Mutating a minibinder against a 3-oxoacyl-ACP synthase

The surface this binder covers combines helices, short strands and loops, with hydrophobic side chains set among polar and charged ones. It belongs to 3-oxoacyl-ACP synthase from Putridiphycobacter roseus, possibly a single domain of that protein. The binder has 91 residues and faces it with a three-stranded sheet and neighbouring helices. All structures and binding effects here are inferred by computation, not observed in experiments.

Target sequence: MRTIQLKKILNEHCIQFIEKKQMDLSLSIEDANSSLHSASNSTAGDKHDTSRAMMHLEIEKKSKQLNEVVQLKKLIPILIDNSQQKSFGVGTVVETNAGSFYMSFNAGKKEIEGQSFTFISLASPLAQAFKNNLNKKEFQFMQKTYTILKTF

Starting binder: MSFFDNLSPEKKFEILEEIFNELAEEMGLDEPSVSIEDDYLYALMIDPSGRLVTVFVDKTDNADEIYENFMEALPWEMFKKFEEIYKRYIQ

Predicted complex (target, then binder):
Amino acid sequence: MRTIQLKKILNEHCIQFIEKKQMDLSLSIEDANSSLHSASNSTAGDKHDTSRAMMHLEIEKKSKQLNEVVQLKKLIPILIDNSQQKSFGVGTVVETNAGSFYMSFNAGKKEIEGQSFTFISLASPLAQAFKNNLNKKEFQFMQKTYTILKTF
Amino acid sequence: MSFFDNLSPEKKFEILEEIFNELAEEMGLDEPSVSIEDDYLYALMIDPSGRLVTVFVDKTDNADEIYENFMEALPWEMFKKFEEIYKRYIQ
């Protein structure tokens, strides 16, 4: 498989993952708002104030989560722009003896033509270990020995 | 095989959510955002330096694979604290 096609597949996984998270959170917030509106309409006494306060807290929590997902989504244009870059960074694939890694954000694993790809954050200790050891035949990280076979 | 590895995915994820909450509390961090889906758990946290940290756990992951997921995701200080907490849950 050509590098351009492979990175397109890797980026599509990131896009689908983030869009699903964004959609799921948005629907959850809409559902919570609908429940809050129904509770307000039926409130005739003081006993529902605690229930409404708890619903508001849940909406705030989910809204914070949604904002965090929107911030992650900002990586998508960068991944696309960096698809053919040669320097190590966001959008780099690192092939090792222990599997292949895509410098993006944590989005699980995907098997592509029998090869497993793990999506990891560039800021992670492992990604930084790759960056700092690109010029070595092998290195150890957290008691595992890594051999970097290639990057692209 | 550990007692943890014999648990259902749902019970494993409940324990992981407890671990995330305990980790944040012990480090004085904001409450983590933990999503439990049918096939995976996904957590978002703010680390001590203010950076967004994400952790993904597949429903089929065993205790060793979960340990590796956290090693691949957490800054060193958070990982060291996670390791202490995790040992108490999986013995």
């Amino acid at each position: 498989m050509r590098t351009i096609q492979l990175k397109k597949i890797l980026n599509e996984h990131c896009i689908q993952f983030i869009e699903k998270k964004q959609m799921d959170l948005s629907l959850s917030i809409e559902d919570a708002n609908s429940s809050l509106h129904s509770a307000s309409n039926s409130t005739a006494g003081d006993k529902h104030d605690t229930s409404r306060a708890m619903m508001h807290l849940e909406i705030e929590k989910k809204s914070k989560q949604l904002n965090e997902v929107v911030q992650l989504k900002k990586l998508i244009p960068i991944l696309i722009d960096n698809s053919q870059q040669k320097s190590f960074g966001v959008g780099t694939v690192v092939e090792t003896n222990a599997g292949s890694f895509y410098m993006s954000f944590n989005a699980g694993k995907k098997e592509i033509e029998g090869q497993s790809f793990t999506f990891i954050s560039l800021a992670s200790p492992l990604a930084q270990a790759f960056k700092n050891n690109l010029n070595k035949k092998e290195f150890q990280f957290m008691q595992k020995t890594y051999t970097i076979l290639k990057t692209f | 095989m550990s007692f943890f590895d014999n648990l259902s995915p749902e019970k494993k994820f409940e324990i992981l959510e407890e671990i995330f909450n305990e980790l944040a509390e012990e480090m004085g961090l904001d409450e983590p955002s933990v999503s439990i889906e049918d096939d995976y758990l996904y957590a978002l946290m703010i680390d001590p330096s203010g950076r967004l940290v994400t952790v993904f756990v597949d429903k089929t992951d065993n205790a060793d694979e979960i340990y590796e997921n956290f090693m691949e995701a957490l800054p060193w200080e958070m990982f060291k604290k996670f390791e202490e907490i995790y040992k108490r849950y999986i013995q």

Every mutation is in the binder, and each mutant is made from, and compared with, the best design so far.

Mutant 1. D61Y alters a loop and D64E the second helix, where neither aspartate keeps a lasting hold on the target. How does binding shift, if at all? Prediction: It shifts sharply upward, and both mutations are carried forward. Y61 only grazes target G108 and K109, and E64 stays free. Elsewhere, binder N69 gains a hydrogen bond to target N106, and binder M71 a backbone one with target L126. The second helix may be seated better, though neither mutation can be credited alone.

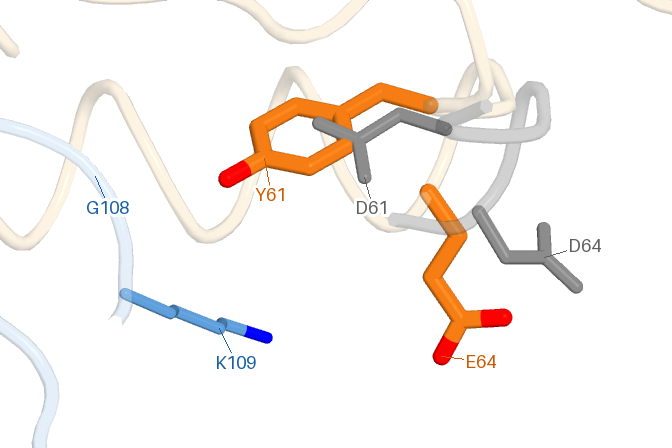
D61Y and D64E near target G108 and K109, with old side chains gray, new ones orange and target residues blue. Throughout, dashed lines are the polar contacts of just the one model drawn; the description keeps to bonds found in a majority of the models.

Mutant 2. In the sheet, binder L44 lightly brushes target K21, Q65, E68, V69 and L72, while binder V55 brushes target N106. Do L44I and V55A compromise binding? Prediction: Yes, severely. I44 rests against target E68, and A55 still skims N106. Isoleucine, branched near the backbone, may fit the helical surface less well, or alanine may leave the binder's own sheet poorly supported.

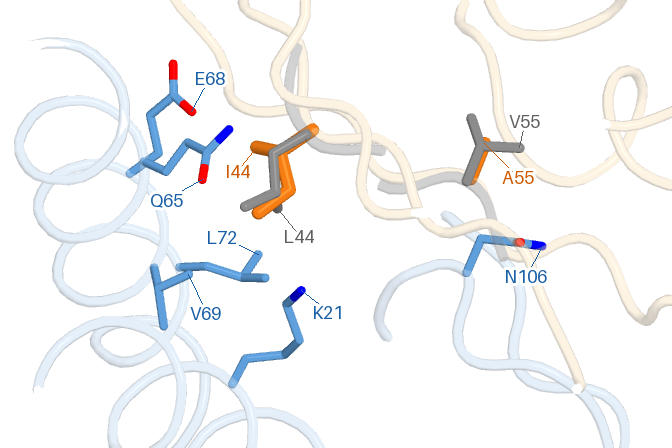
L44I and V55A with target K21, Q65, E68, V69, L72 and N106.

Mutant 3. Binder L52, on the third strand, lies against target E68 and L72; binder L74, in a loop, skims target A123, S124 and P125. Is the L52F, L74Y mutant a tighter or a looser binder? Prediction: Much looser. F52 adds target Q71, Y74 remains peripheral, and binder F79 loses target P125. The larger rings may nudge the binder out of position.

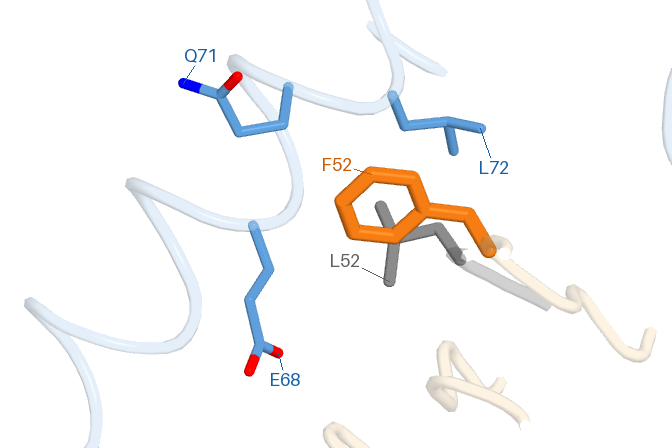
L52F with target E68, Q71 and L72.

Mutant 4. On the second helix, binder E68 forms a salt bridge with target K144. Binder E72 lies against target I120 and L126 and hydrogen-bonds through its backbone to S121 and S124. What happens to binding with E68F and E72Y? Prediction: It hardly shifts, and neither mutation is kept. F68 leans on K144, while Y72 adds target F101 and T118 but drops the S124 bond. Binder M71 trades its backbone bond with target L126 for packing. New nonpolar contact may simply offset the lost polar interactions.

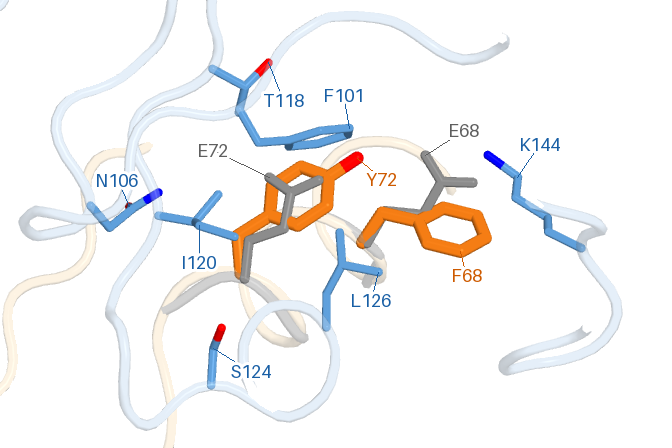
E72Y and E68F with target F101, N106, T118, I120, S124, L126 and K144.

Mutant 5. Binder E72 sits by target I120, S121, S124 and L126, and its neighbour A73 nestles against target N106. Do E72R and A73M weaken binding? Prediction: Yes, greatly. The binder can no longer be placed reliably, so there are no new contacts to read. Methionine may overfill the space left for alanine, or arginine may bring an unwelcome positive charge.

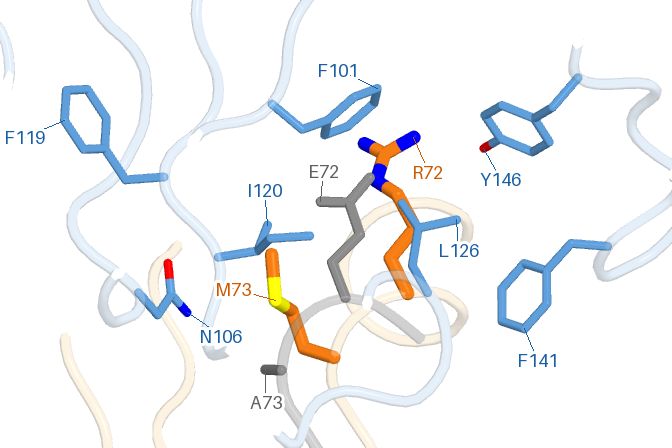
E72R and A73M with target F101, N106, F119, I120, L126, F141 and Y146.

Mutant 6. Binder M71, on the second helix, touches target P125, F141 and M142 and shares a backbone hydrogen bond with L126; binder L74 skirts the target's A123 to P125 loop. Do M71I and L74W tighten or loosen the grip? Prediction: They loosen it greatly. I71 keeps everything except P125, and W74 engages no more than leucine does. Methionine's flexible reach may matter on this hydrophobic patch, or tryptophan may be hard to accommodate.

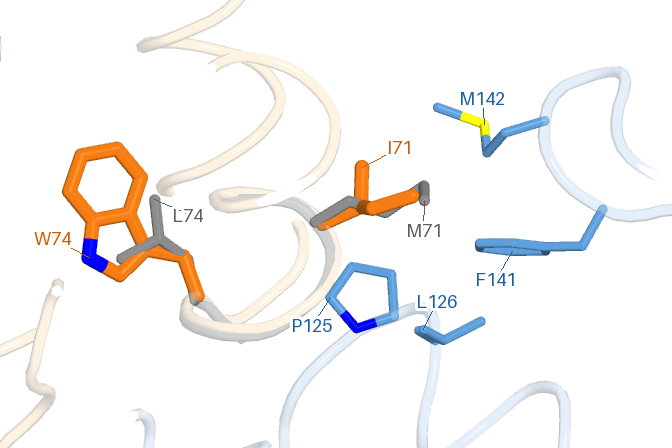
M71I and L74W with target P125, L126, F141 and M142.

Mutant 7. Binder L52 meets target E68 and L72, and binder Y61 grazes target G108 and K109. Which way does binding move with L52Y and Y61W? Prediction: Far downward. Y52 keeps leucine's partners and W61 settles against K109, but binder T54 loses target L72 and binder E72 loses its backbone bond with target S121. Added bulk seems to displace contacts elsewhere.

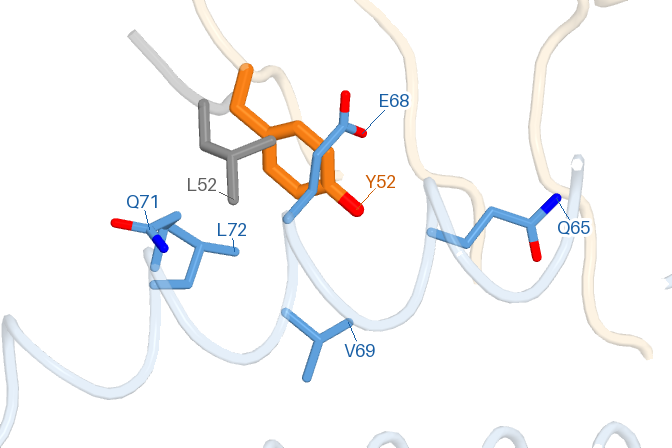
L52Y with target Q65, E68, V69, Q71 and L72.

Mutant 8. Binder L52 covers target E68 and L72, while the backbone of binder E72 bonds to target S121 and S124. Do L52A and E72P compromise binding? Prediction: Yes, badly, and no dependable bound arrangement emerges. Alanine probably leaves a gap against the target helix. Proline, which is rigid and lacks an amide hydrogen, may distort a stretch of backbone that meets the target directly.

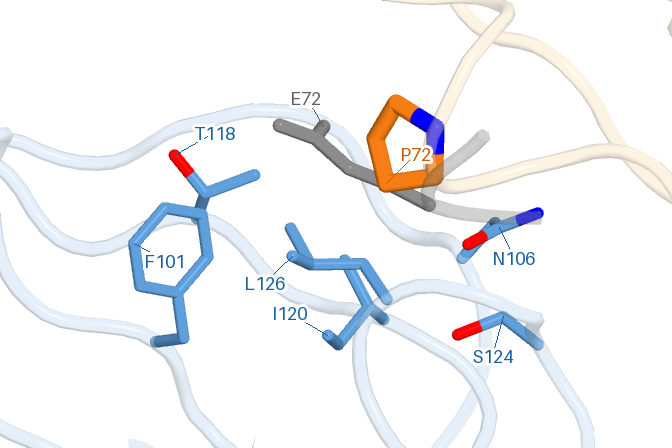
E72P with target F101, N106, T118, I120, S124 and L126.

Mutant 9. Binder T54, on the third strand, touches target L72 and F105 and hydrogen-bonds to the N106 backbone. Binder F79, on the third helix, covers target P125 and M142. Is the T54N, F79L mutant tighter or looser? Prediction: Far looser. N54 keeps L72 and the hydrogen bond but loses F105, L79 merely brushes P125, and binder F56 loses target A107. Both mutations remove nonpolar contact, a likely cause of the decline.

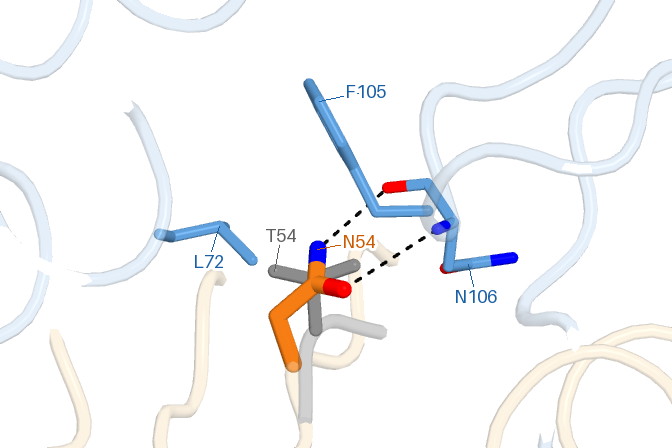
T54N with target L72, F105 and N106.

Mutant 10. Binder F56, on the third strand, spans target F17, N106, A107 and G108, with a backbone hydrogen bond to N106; binder L74 skims the target's A123 to P125 loop. How does binding respond to F56W and L74Y? Prediction: It falls steeply. W56 keeps the hydrogen bond but no longer packs against N106, and Y74 stays marginal. These small changes explain little, though an aromatic at binder position 74 recurs from mutants 3 and 6 and may share the blame.

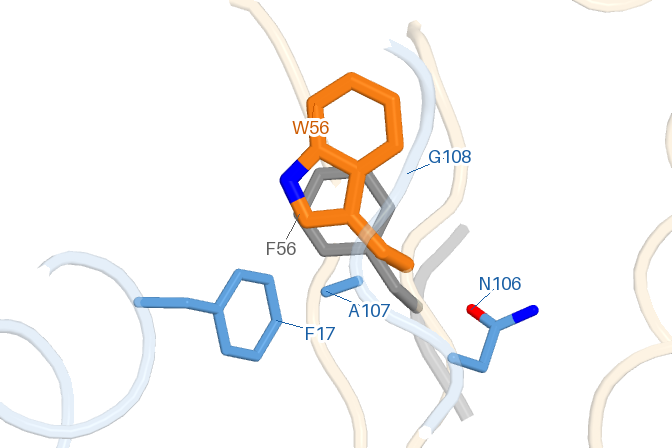
F56W with target F17, N106, A107 and G108.

Mutant 11. Binder D30, in a loop, just reaches target K64, and binder Y67, on the second helix, just reaches target M142. Do D30W and Y67I hurt binding? Prediction: Yes, heavily, leaving the binder's position uncertain. Such faint original contacts do not account for this. Either residue may help hold the binder's own shape.

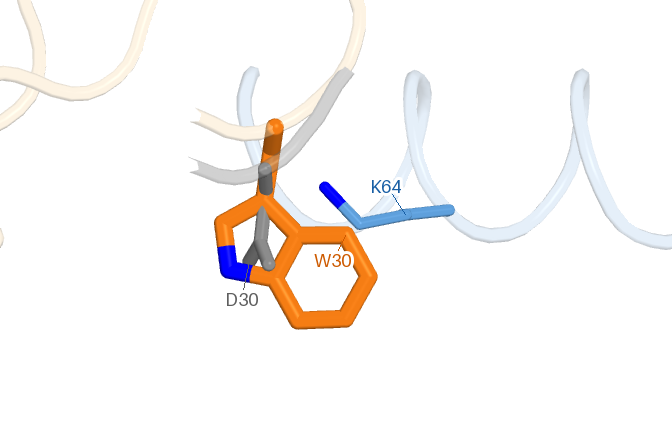
D30W with target K64.

Mutant 12. Binder L44 loosely touches the target's helices around Q65, E68 and V69. Binder E72 lies against target I120 and L126, with backbone bonds to S121 and S124. Do L44M and E72G give a tighter or a looser binder? Prediction: Tighter, and both are carried forward. M44 sits firmly against target Q65, E68 and V69, while G72 keeps the S121 backbone bond and gives up the rest. Unbranched methionine may follow the helix more closely, and glycine removes a charge from beside hydrophobic residues; their contributions cannot be separated.

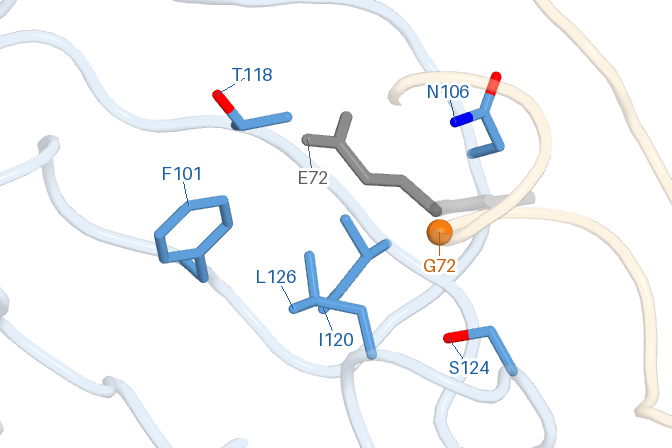
E72G with target F101, N106, T118, I120, S124 and L126.

Mutant 13. Binder Y42, on the second strand, now only grazes target K21, and binder N69, on the second helix, hydrogen-bonds to target N106. How does binding shift with Y42F and N69S? Prediction: Upward, and both mutations are kept. F42 lies against target F17 and F105, binder T54 regains F105, and S69 bonds to N106 through its backbone as well as its side chain. Losing the hydroxyl may let the ring settle among the target's phenylalanines, while the shorter serine may let the helix approach N106.

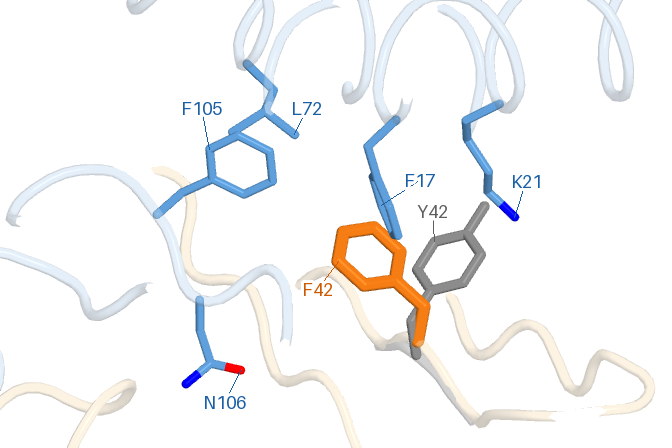
Y42F with target F17, K21, L72, F105 and N106.

Mutant 14. Binder Y61 brushes target G108 and K109, and binder E68 pairs with target K144. Do Y61W and E68P compromise binding? Prediction: Yes, by a wide margin. Neither new residue stays in touch with the target. Binder F42 and T54 both lose target F105, and binder S33 loses its bond to target K64. Proline may disrupt the second helix, although Y61W, also present in mutant 7, could contribute.

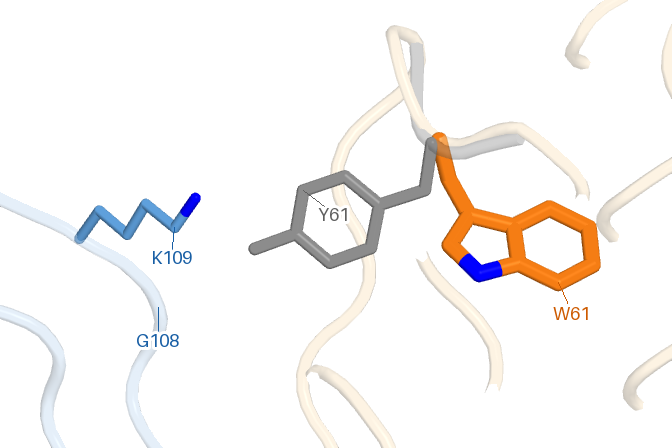
Y61W with target G108 and K109.

Mutant 15. Y61E replaces the binder's ring beside target G108 and K109, and E68Q replaces its salt-bridge partner for target K144. Is this mutant tighter or looser? Prediction: Neither; affinity roughly matches the best design so far, which is retained. E61 makes no lasting contact, Q68 skims target K144 and Y146, and binder F56 and S69 each give up a contact with target N106. Neither the ring nor the salt bridge appears essential, and with mutant 4 this suggests proline itself is a problem in mutant 14.

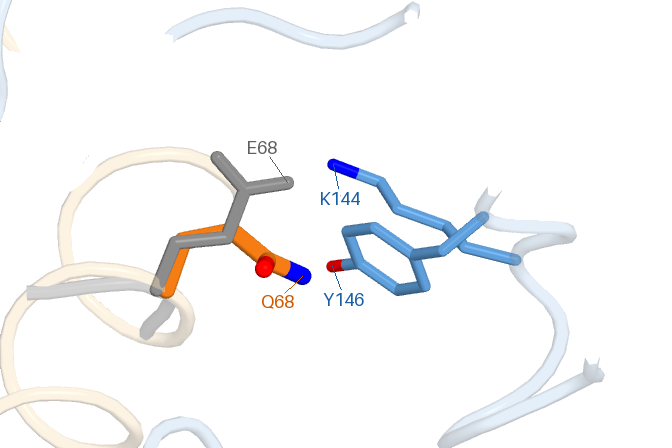
E68Q with target K144 and Y146.

Mutant 16. Binder S33, on the first strand, hydrogen-bonds to target K64 and E68 and touches Q65; binder A73 abuts target N106. Where does binding go with S33Y and A73Q? Prediction: Downward. Y33 reaches target K21, L25 and Q65 but forfeits serine's hydrogen bonds, and Q73 still meets N106. Binder E31 gains a salt bridge with target K61, yet binder M44 loses target Q65 and binder L52 loses target E68. The larger side chains may push the sheet out of alignment.

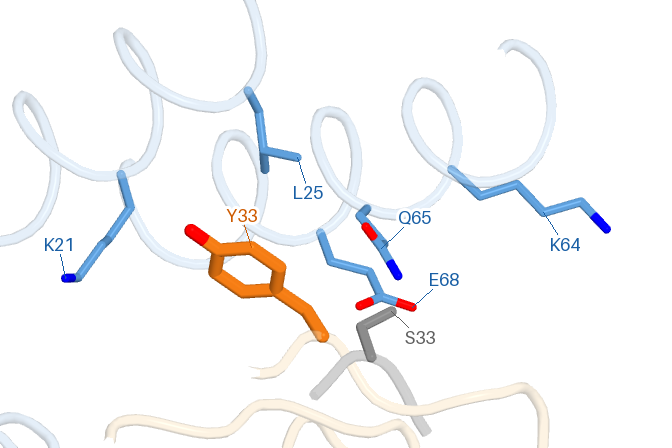
S33Y with target K21, L25, K64, Q65 and E68.

The best design overall is mutant 13, carrying Y42F, L44M, D61Y, D64E, N69S and E72G. It is predicted to bind far better than the starting binder, with a confidently modelled interface.

Final binder: MSFFDNLSPEKKFEILEEIFNELAEEMGLDEPSVSIEDDYLFAMMIDPSGRLVTVFVDKTYNAEEIYESFMGALPWEMFKKFEEIYKRYIQ

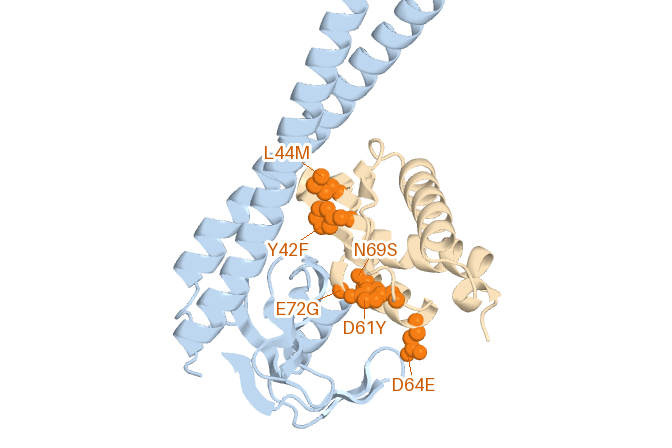
The whole final complex, with the target pale blue, the binder pale orange and side chains that differ from the start as orange spheres.

What does this target want from a binder? Because mutations come in pairs, each preference is an inference. The predictions favor moderately sized nonpolar side chains across the binder's sheet: F42 and F56, alongside Y40, around target F17; flexible M44 and aliphatic L52 on the target helix from Q65 to L72; and T54 against target F105. At the sheet's edge, small polar S33 and S35 supply hydrogen bonds to target K64, E68 and K21.

On the binder's helices, the predictions favor small residues, S69, G72 and A73, near target N106 and S121, where backbone hydrogen bonds feature strongly. Hydrophobic M71, W76 and F79 cover the target patch of P125, F141 and M142. Binder positions 61 and 68 appear to allow some variety, including loss of the salt bridge to target K144.

The predictions argue against proline in the second helix, aromatics at binder positions 52 and 74, tryptophan at 61, longer side chains at 73, and shrinking L52 or F79. Close fit and preserved backbone bonds are favored over added bulk.